The target was a bacterial DUF2203 family protein, possibly a single domain of it.

Target sequence: MNPGATGEATLARQRFHKLFSAEEANQLLPRLQILIRELQVQANALRERIRELARADERLRGLDLPEVLERYPELAPLAARMSELAAEIESTGGLLKDIDLGLVDFPFEIGETGDGEVEIGFLCWQYGEPNIVAWHPLGDGFAGRRPLPGASKVYLN

Starting nanobody, numbered sequentially along the chain and not by an antibody scheme: QVQLQESGGGLVQAGGSLRLSCAASGNTYNIFAMGWYRQAPGKERELVASIISLGWTAYADSVKGRFTISRDNAKNTVYLQMNSLKPEDTAVYYCAAAEGLAKWLTFPLEESYQYWGQGTQVTVSS

In silico complex, binder last:
């Protein structure tokens, strides 16, 4: 898909609050590792709590999530904490792609096309990686990620 | 960019069943929610069912117990099994998808969805 290149680049910038360099995104990773870990803990706790309630309360069978939360308001703090953590992650400008895999994308400018239009992609990071070493274009996602030139994994002690 | 393609609509007698499918392509990795909305002639579009990547669902009251939403993560596909169909289920059914996990609790709300399919017609005859 290539609508008028100027129009697409302008719309992409309006969609993303911030475009990153790799250096800028890497500076966020220590904070994001903490936030992602805590979010995963809270998500697992909520899932397990719902499983426990469903074993003891047959009425939960057949209810959707809003109905479960209404019936068991004690779950509200877990749900609220998850929302706060996800919002804090996304307030950095990173896009939280997957809680369980710990995937965060950072919008970045790949470069300009031959027409002078800006092309946007995503720096791609998975929880546990020490720094950003890969990216993918808008259409691809994590499975299509490509090496970031000049980057290698750096483990600091 | 995410593209959504619905299939499985058609004409069915009241009491019958249909299964809708919606295949997502493009950058589906950021999609936390997928769902179905429907619009009958002269009416506002309404939620039918939605499901988030955490496995939780929401349904319109009018379809609870008759419709089931499910997701096949390997195929990036969501399904709507529609049983015990009634004439009032007649509508164009739209697949929708949402990005941004921070909004996970709002996944039943239409405004959470950024991507929409072109729709598939379901007609339930008496």
């Amino acid at each position: 898909m290539n609508p008028g290149a100027t129009g697409e680049a302008t719309l992409a910038r309006q969609r993303f609050h911030k475009l990153f360099s790799a250096e800028e995104a890497n500076q966020l990773l220590p904070r994001l590792q903490i936030l992602i870990r805590e979010l995963q803990v809270q998500a697992n706790a909520l899932r397990e709590r719902i499983r426990e309630l469903a074993r003891a309360d047959e009425r939960l069978r057949g209810l959707d999530l809003p109905e479960v939360l209404e019936r068991y308001p004690e779950l509200a703090p877990l749900a609220a904490r998850m929302s706060e953590l996800a919002a804090e992650i996304e307030s950095t400008g990173g896009l939280l792609k997957d809680i369980d895999l710990g995937l965060v994308d950072f919008p970045f400018e790949i470069g300009e096309t031959g027409d002078g239009e800006v092309e946007i992609g995503f720096l791609c990071w998975q929880y546990g990686e020490p720094n950003i070493v890969a990216w993918h274009p808008l259409g691809d996602g994590f499975a299509g990620r490509r090496p970031l030139p000049g980057a290698s994994k750096v483990y600091l002690n | 960019q995410v593209q959504l393609q619905e299939s499985g609509g058609g004409l069915v007698q009241a009491g019958g069943s249909l299964r809708l499918s919606c295949a997502a392509s493009g950058n589906t990795y950021n999609i936390f929610a997928m769902g179905w909305y429907r619009q009958a002639p002269g009416k506002e579009r309404e939620l039918v069912a939605s499901i988030i990547s955490l496995g939780w669902t929401a349904y319109a009251d009018s379809v609870k117990g008759r419709f089931t939403i499910s997701r096949d993560n390997a195929k990036n596909t969501v399904y709507l099994q529609m049983n015990s169909l009634k004439p009032e289920d007649t509508a164009v059914y739209y697949c929708a998808a949402a990005e941004g996990l921070a909004k996970w609790l709002t996944f039943p709300l239409e405004e959470s969805y950024q991507y929409w399919g072109q729709g598939t017609q379901v007609t339930v005859s008496s």

Every judgment of binding here came from a calculation on the interface, and the structures too were predicted rather than measured.

The first design carried Thr57Val in the binder's CDR2. The starting nanobody, which served as the baseline, had no reliable docked position, so Thr57 had no known partners. The calculation disfavored the mutation. Trading a hydroxyl for a methyl left the placement uncertain, with no contacts to explain the result.

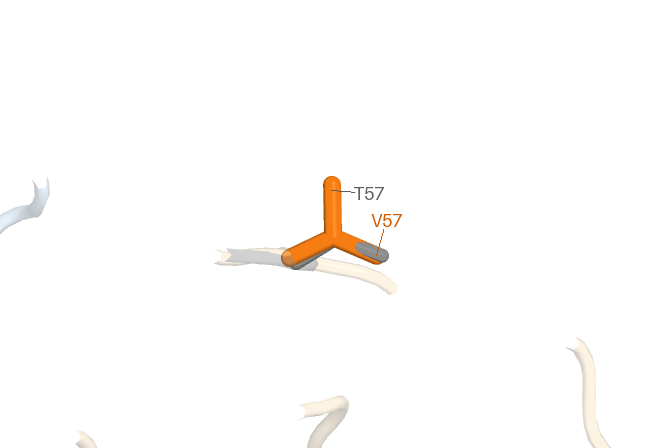
Thr57Val, with the old binder laid onto the new pose and no target residue near enough to draw; in close-ups the old side chain is gray, the new one orange and target residues blue. Throughout, dashed lines are the polar contacts of just the one model drawn; the text counts only contacts that most of the models share.

Asn27Gly removed a CDR1 side chain whose contacts were likewise unknown. This design was disfavored too, and it remained unplaced. Glycine can loosen a loop, but nothing showed whether that mattered here.

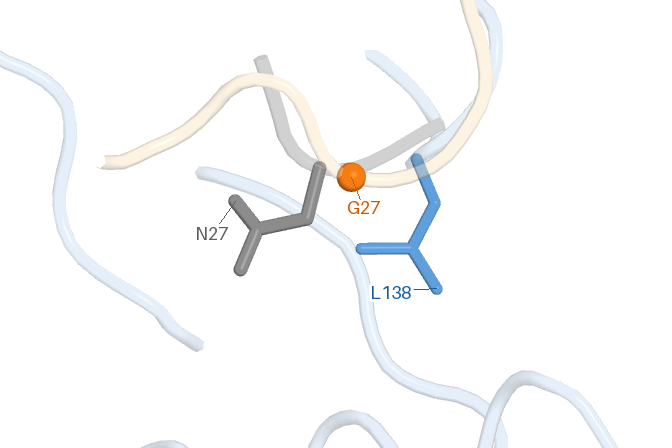
Asn27Gly near target Leu138, with the old binder laid onto the new pose.

Tyr29Asp in CDR1 was paired with Leu54Ala in CDR2, neither original residue having an assignable partner. The calculation preferred the baseline. The pair added a negative charge and removed nonpolar bulk, but without a dependable model neither effect could be traced.

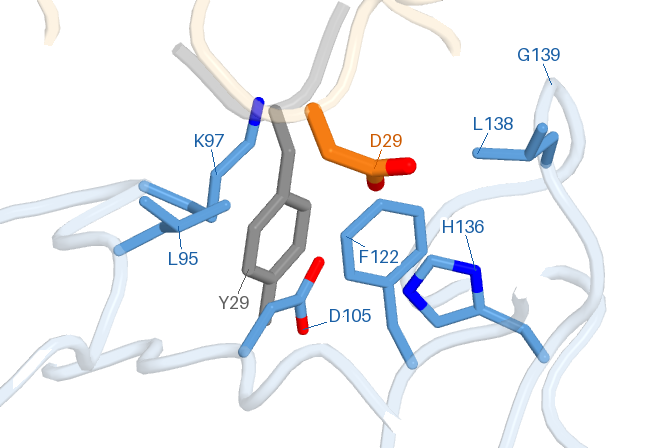
Tyr29Asp near target Leu95, Lys97, Asp105 and Phe122, with the old binder laid onto the new pose.

In CDR3, Glu99Asp shortened an acidic side chain while Leu105Phe introduced an aromatic ring, both at positions with no established contacts. The combination was disfavored. No trustworthy complex emerged to suggest why.

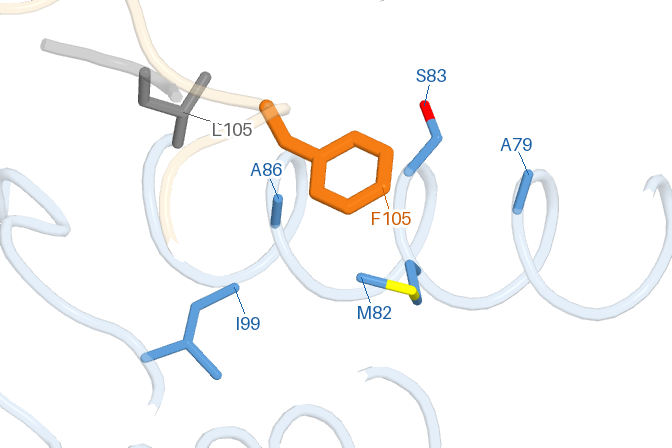
Leu105Phe near target Ala79, Met82, Ser83 and Ala86, with the old binder laid onto the new pose.

Leu105Trp and Tyr115Ile came next, also in CDR3 and also without known partners for the old residues. The calculation went against this pair. A still larger ring at 105, combined with the loss of one at 115, left the docking unresolved.

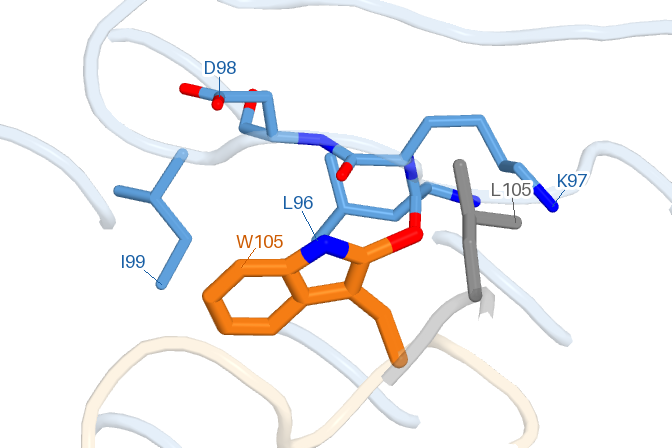
Leu105Trp near target Leu96, Lys97, Asp98 and Ile99, with the old binder laid onto the new pose.

Leu101Gly and Leu105Val trimmed two CDR3 leucines whose surroundings on the target were undefined. The design was disfavored. It offered less hydrophobic surface to bury, although its uncertain placement left that explanation untested.

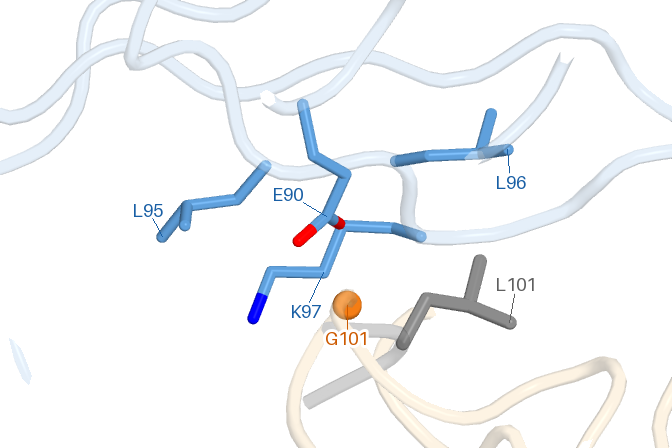
Leu101Gly near target Glu90, Leu95, Leu96 and Lys97, with the old binder laid onto the new pose.

Ala102Gly took the methyl from a CDR3 residue with no assigned contacts. The calculation again favored the starting sequence. The variant had no credible pose from which to read a cause.

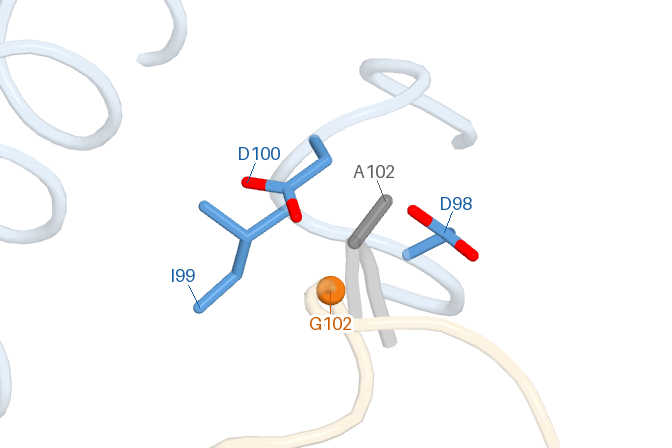
Ala102Gly near target Asp98, Ile99 and Asp100, with the old binder laid onto the new pose.

Leu101Tyr put an aromatic ring in place of a CDR3 leucine that had no known partner. It was strongly favored by the calculation and became the baseline. The nanobody now docked convincingly. Tyr101 lay against target Leu96, Lys97 and Ile99 and hydrogen-bonded to the backbone of Lys97, while its own backbone bonded to Glu90 on a target helix. The larger, flatter side chain probably anchored CDR3 between that helix and the strand in a way leucine could not.

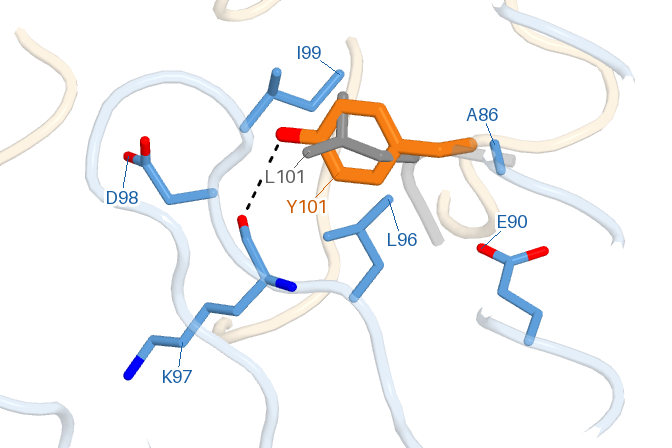
Leu101Tyr among target Ala86, Glu90, Leu96, Lys97 and Ile99.

Tyr101Phe and Tyr115Phe each removed a hydroxyl from CDR3. Tyr101 had made the contacts just described, whereas Tyr115 had only grazed target Arg15. The calculation favored the pair, and both were carried forward. Phe101 lost the bond to Lys97 but kept the backbone bond to Glu90, and it nestled against Met82, Ala86, Leu96 and Ile99. Phe115 made no lasting contact. Elsewhere, binder Ala58 met target Pro66, the backbone of binder Tyr59 bonded to Asp64, and binder Ala102 reached Ala86. A wholly nonpolar ring may have suited the hydrophobic pocket better, though the two mutations were not tested separately.

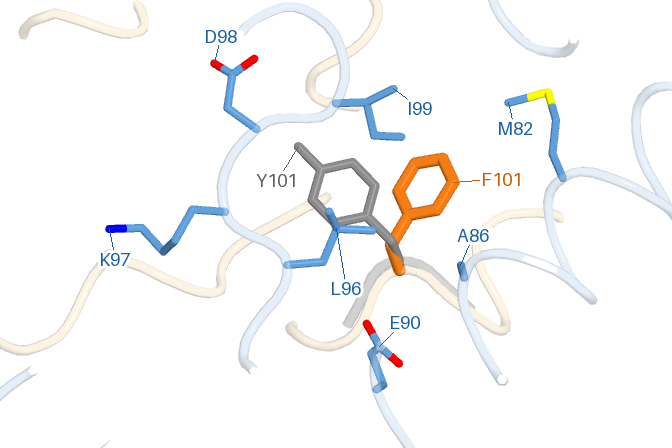
Tyr101Phe among target Met82, Ala86, Glu90, Leu96 and Ile99.

Tyr29Asn in CDR1 was combined with Tyr59Ser in CDR2. Tyr29 had rested on target Phe122, and Tyr59 had bonded through its backbone to Asp64. This design was favored and took over as the baseline. Asn29 still touched Phe122, while adding contact with Leu95 and a hydrogen bond to target Asp105. Ser59 retained the backbone bond, which needed no ring. The amide's pairing with the aspartate was a plausible source of the gain, but the serine could also have contributed.

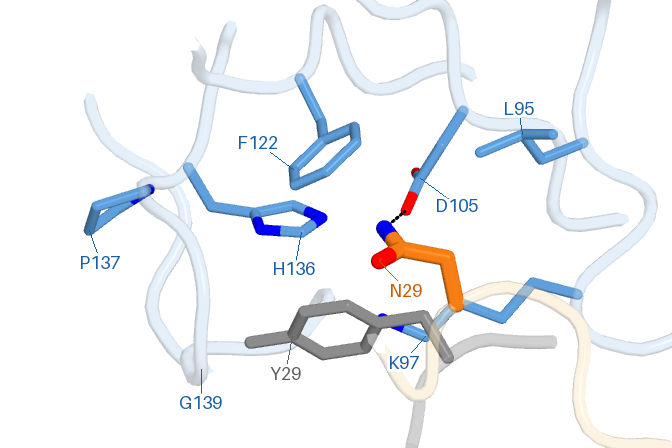
Tyr29Asn beside target Leu95, Lys97, Asp105 and Phe122.

Asn29Tyr then reversed one of those mutations alone, replacing the residue that touched target Leu95 and Phe122 and bonded to Asp105. The calculation disfavored the reversal. Tyr29 spread across Arg15, Phe16, Leu95, Phe122 and Leu138 and formed a backbone hydrogen bond with Lys97, yet the Asp105 bond disappeared and binder Asn30 lost touch with Leu95. This single change supported asparagine at 29. A compact, well-paired polar group appeared to be worth more here than broader contact.

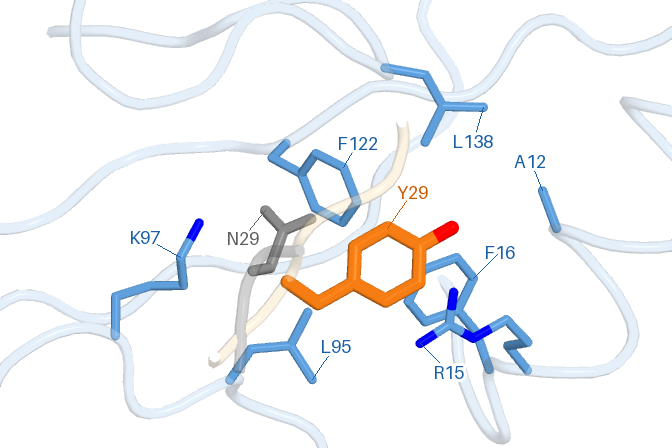
Asn29Tyr beside target Arg15, Phe16, Leu95, Lys97, Phe122 and Leu138.

The next design joined Asn27Gln in CDR1 with Leu109Lys in CDR3. Asn27 had leaned on target Phe16 and Leu138, while Leu109 had no persistent target contact. The pair was heavily disfavored. The nanobody could no longer be placed with confidence. The longer amide might have fitted poorly, or lysine might have disturbed a leucine that supported the shape of CDR3; the design could not distinguish these possibilities.

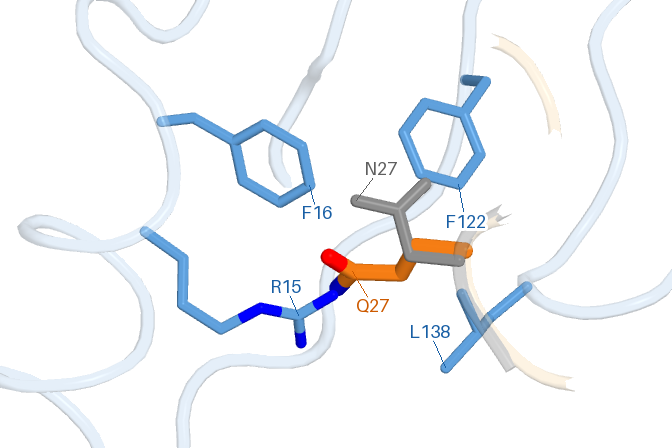
Asn27Gln near target Arg15, Phe16, Phe122 and Leu138, with the variant laid onto the earlier design's pose.

Leu54Tyr in CDR2 and Gly100Arg in CDR3 both added bulk. Leu54 had sat against target Ala43 and Ile99 with a backbone hydrogen bond to Arg47, and Gly100 had just brushed Glu90. The calculation came down strongly against them. The defined pose was lost. Tyrosine may have crowded the leucine's site, or arginine, despite the acidic Glu90 nearby, may have distorted the loop right beside Phe101.

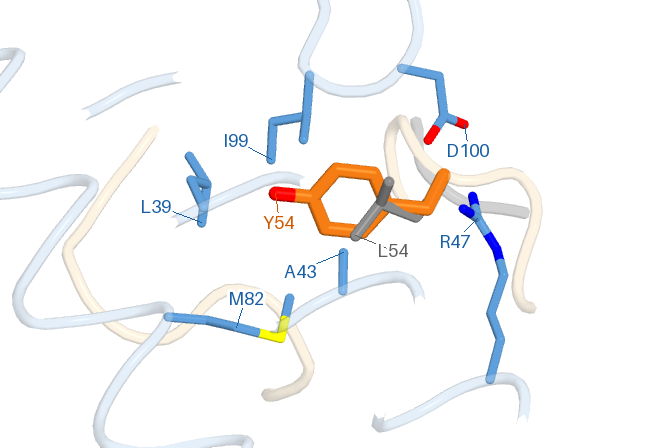
Leu54Tyr near target Ala43, Arg47, Met82 and Ile99, with the variant laid onto the earlier design's pose.

Ser59Tyr was tried with Leu109Ser. Ser59 had supplied the backbone bond to target Asp64, and Leu109 had made no regular contact across the interface. This combination was strongly disfavored, and no reliable docking remained. Because Tyr59 had been present in earlier well-placed designs, suspicion fell more on Leu109Ser. Both polar replacements of Leu109 had now coincided with loss of the pose, hinting at a structural role within the binder, although neither was made alone.

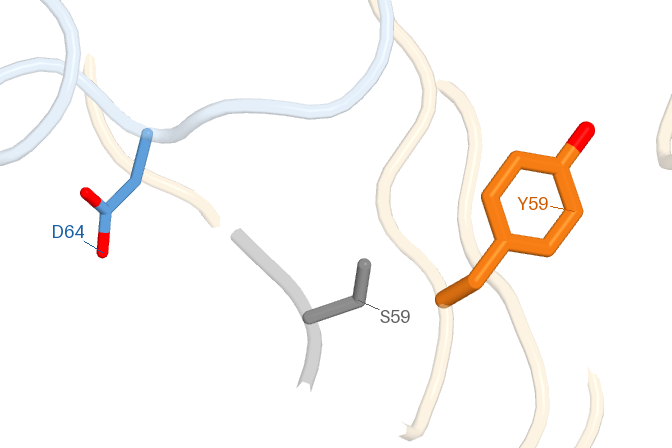
Ser59Tyr near target Asp64.

Ser59Tyr was also combined with Phe101Tyr. In the baseline, Ser59 bonded through its backbone to target Asp64, and Phe101 touched Met82, Ala86 and Ile99 while its backbone bonded to Glu90. The calculation disfavored the two tyrosines, though the complex stayed defined. Tyr59 now only skimmed Asp64. Tyr101 kept Glu90 and Ile99, touched Leu96 and regained its bond to the Lys97 backbone, but it left Met82 and Ala86, and binder Ala102 also lost Ala86. The hydroxyl may have drawn the ring toward the strand at the expense of helix packing, though the lost Asp64 bond could equally have mattered.

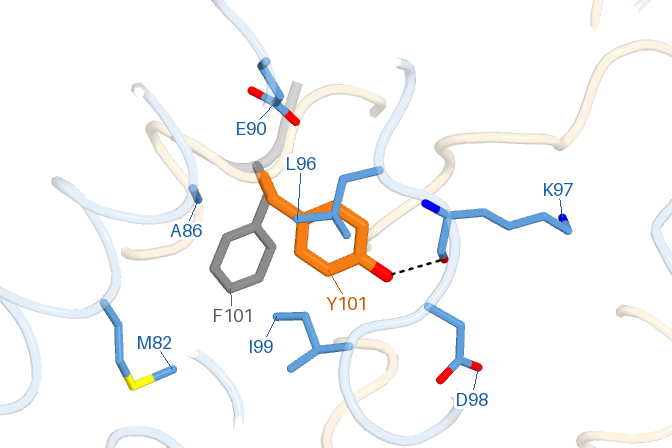
Phe101Tyr among target Met82, Ala86, Glu90, Leu96, Lys97 and Ile99.

The best design overall carried Tyr29Asn, Tyr59Ser, Leu101Phe and Tyr115Phe. It had a confidently predicted interface and was favored far above the starting nanobody.

Final sequence: QVQLQESGGGLVQAGGSLRLSCAASGNTNNIFAMGWYRQAPGKERELVASIISLGWTASADSVKGRFTISRDNAKNTVYLQMNSLKPEDTAVYYCAAAEGFAKWLTFPLEESYQFWGQGTQVTVSS

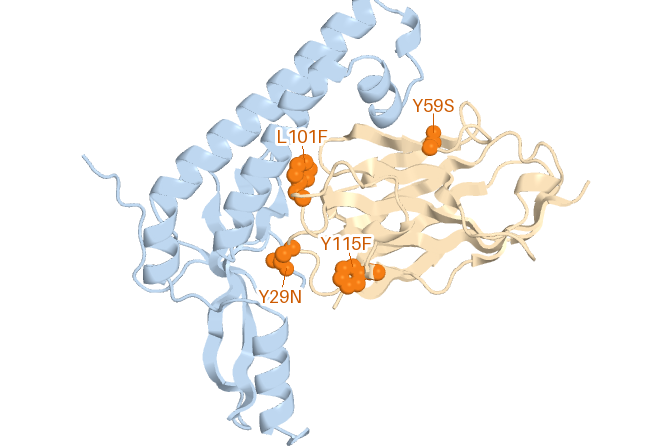
The final complex, with the target pale blue, the binder pale orange and the side chains that differ from the start shown as orange spheres.

For this target, the predictions favored above all an aromatic residue at binder position 101, with phenylalanine in the best design resting on target Met82, Ala86 and Ile99 and bonding through its backbone to Glu90. The rest of CDR3 covered the helices with mostly nonpolar side chains: Ala102 on Ala86 and Ala87, Trp104 on Leu46, Leu65, Ala79, Met82 and Ser83, Leu105 on Leu69 and Ala79, and Pro108 on Pro66. Ala102 and Trp104 also hydrogen-bonded to Ser83. In CDR2, Leu54 met Ala43 and Ile99, and Trp56 lay on Leu46, Arg47, Ile50 and Leu65, while Ala58 and the backbone of Ser59 engaged Asp64. Neither tryptophan was mutated, so their importance rested on the model alone.

In CDR1, the predictions favored a small amide at 29 that could bond to target Asp105, flanked by Asn27 on Phe16 and Leu138 and by Asn30 on Leu95. They argued against tyrosine at 29 and, on evidence from paired mutations only, against added bulk at 27, 54 and 100, restored tyrosines at 59 and 101, and polar substitutes for Leu109.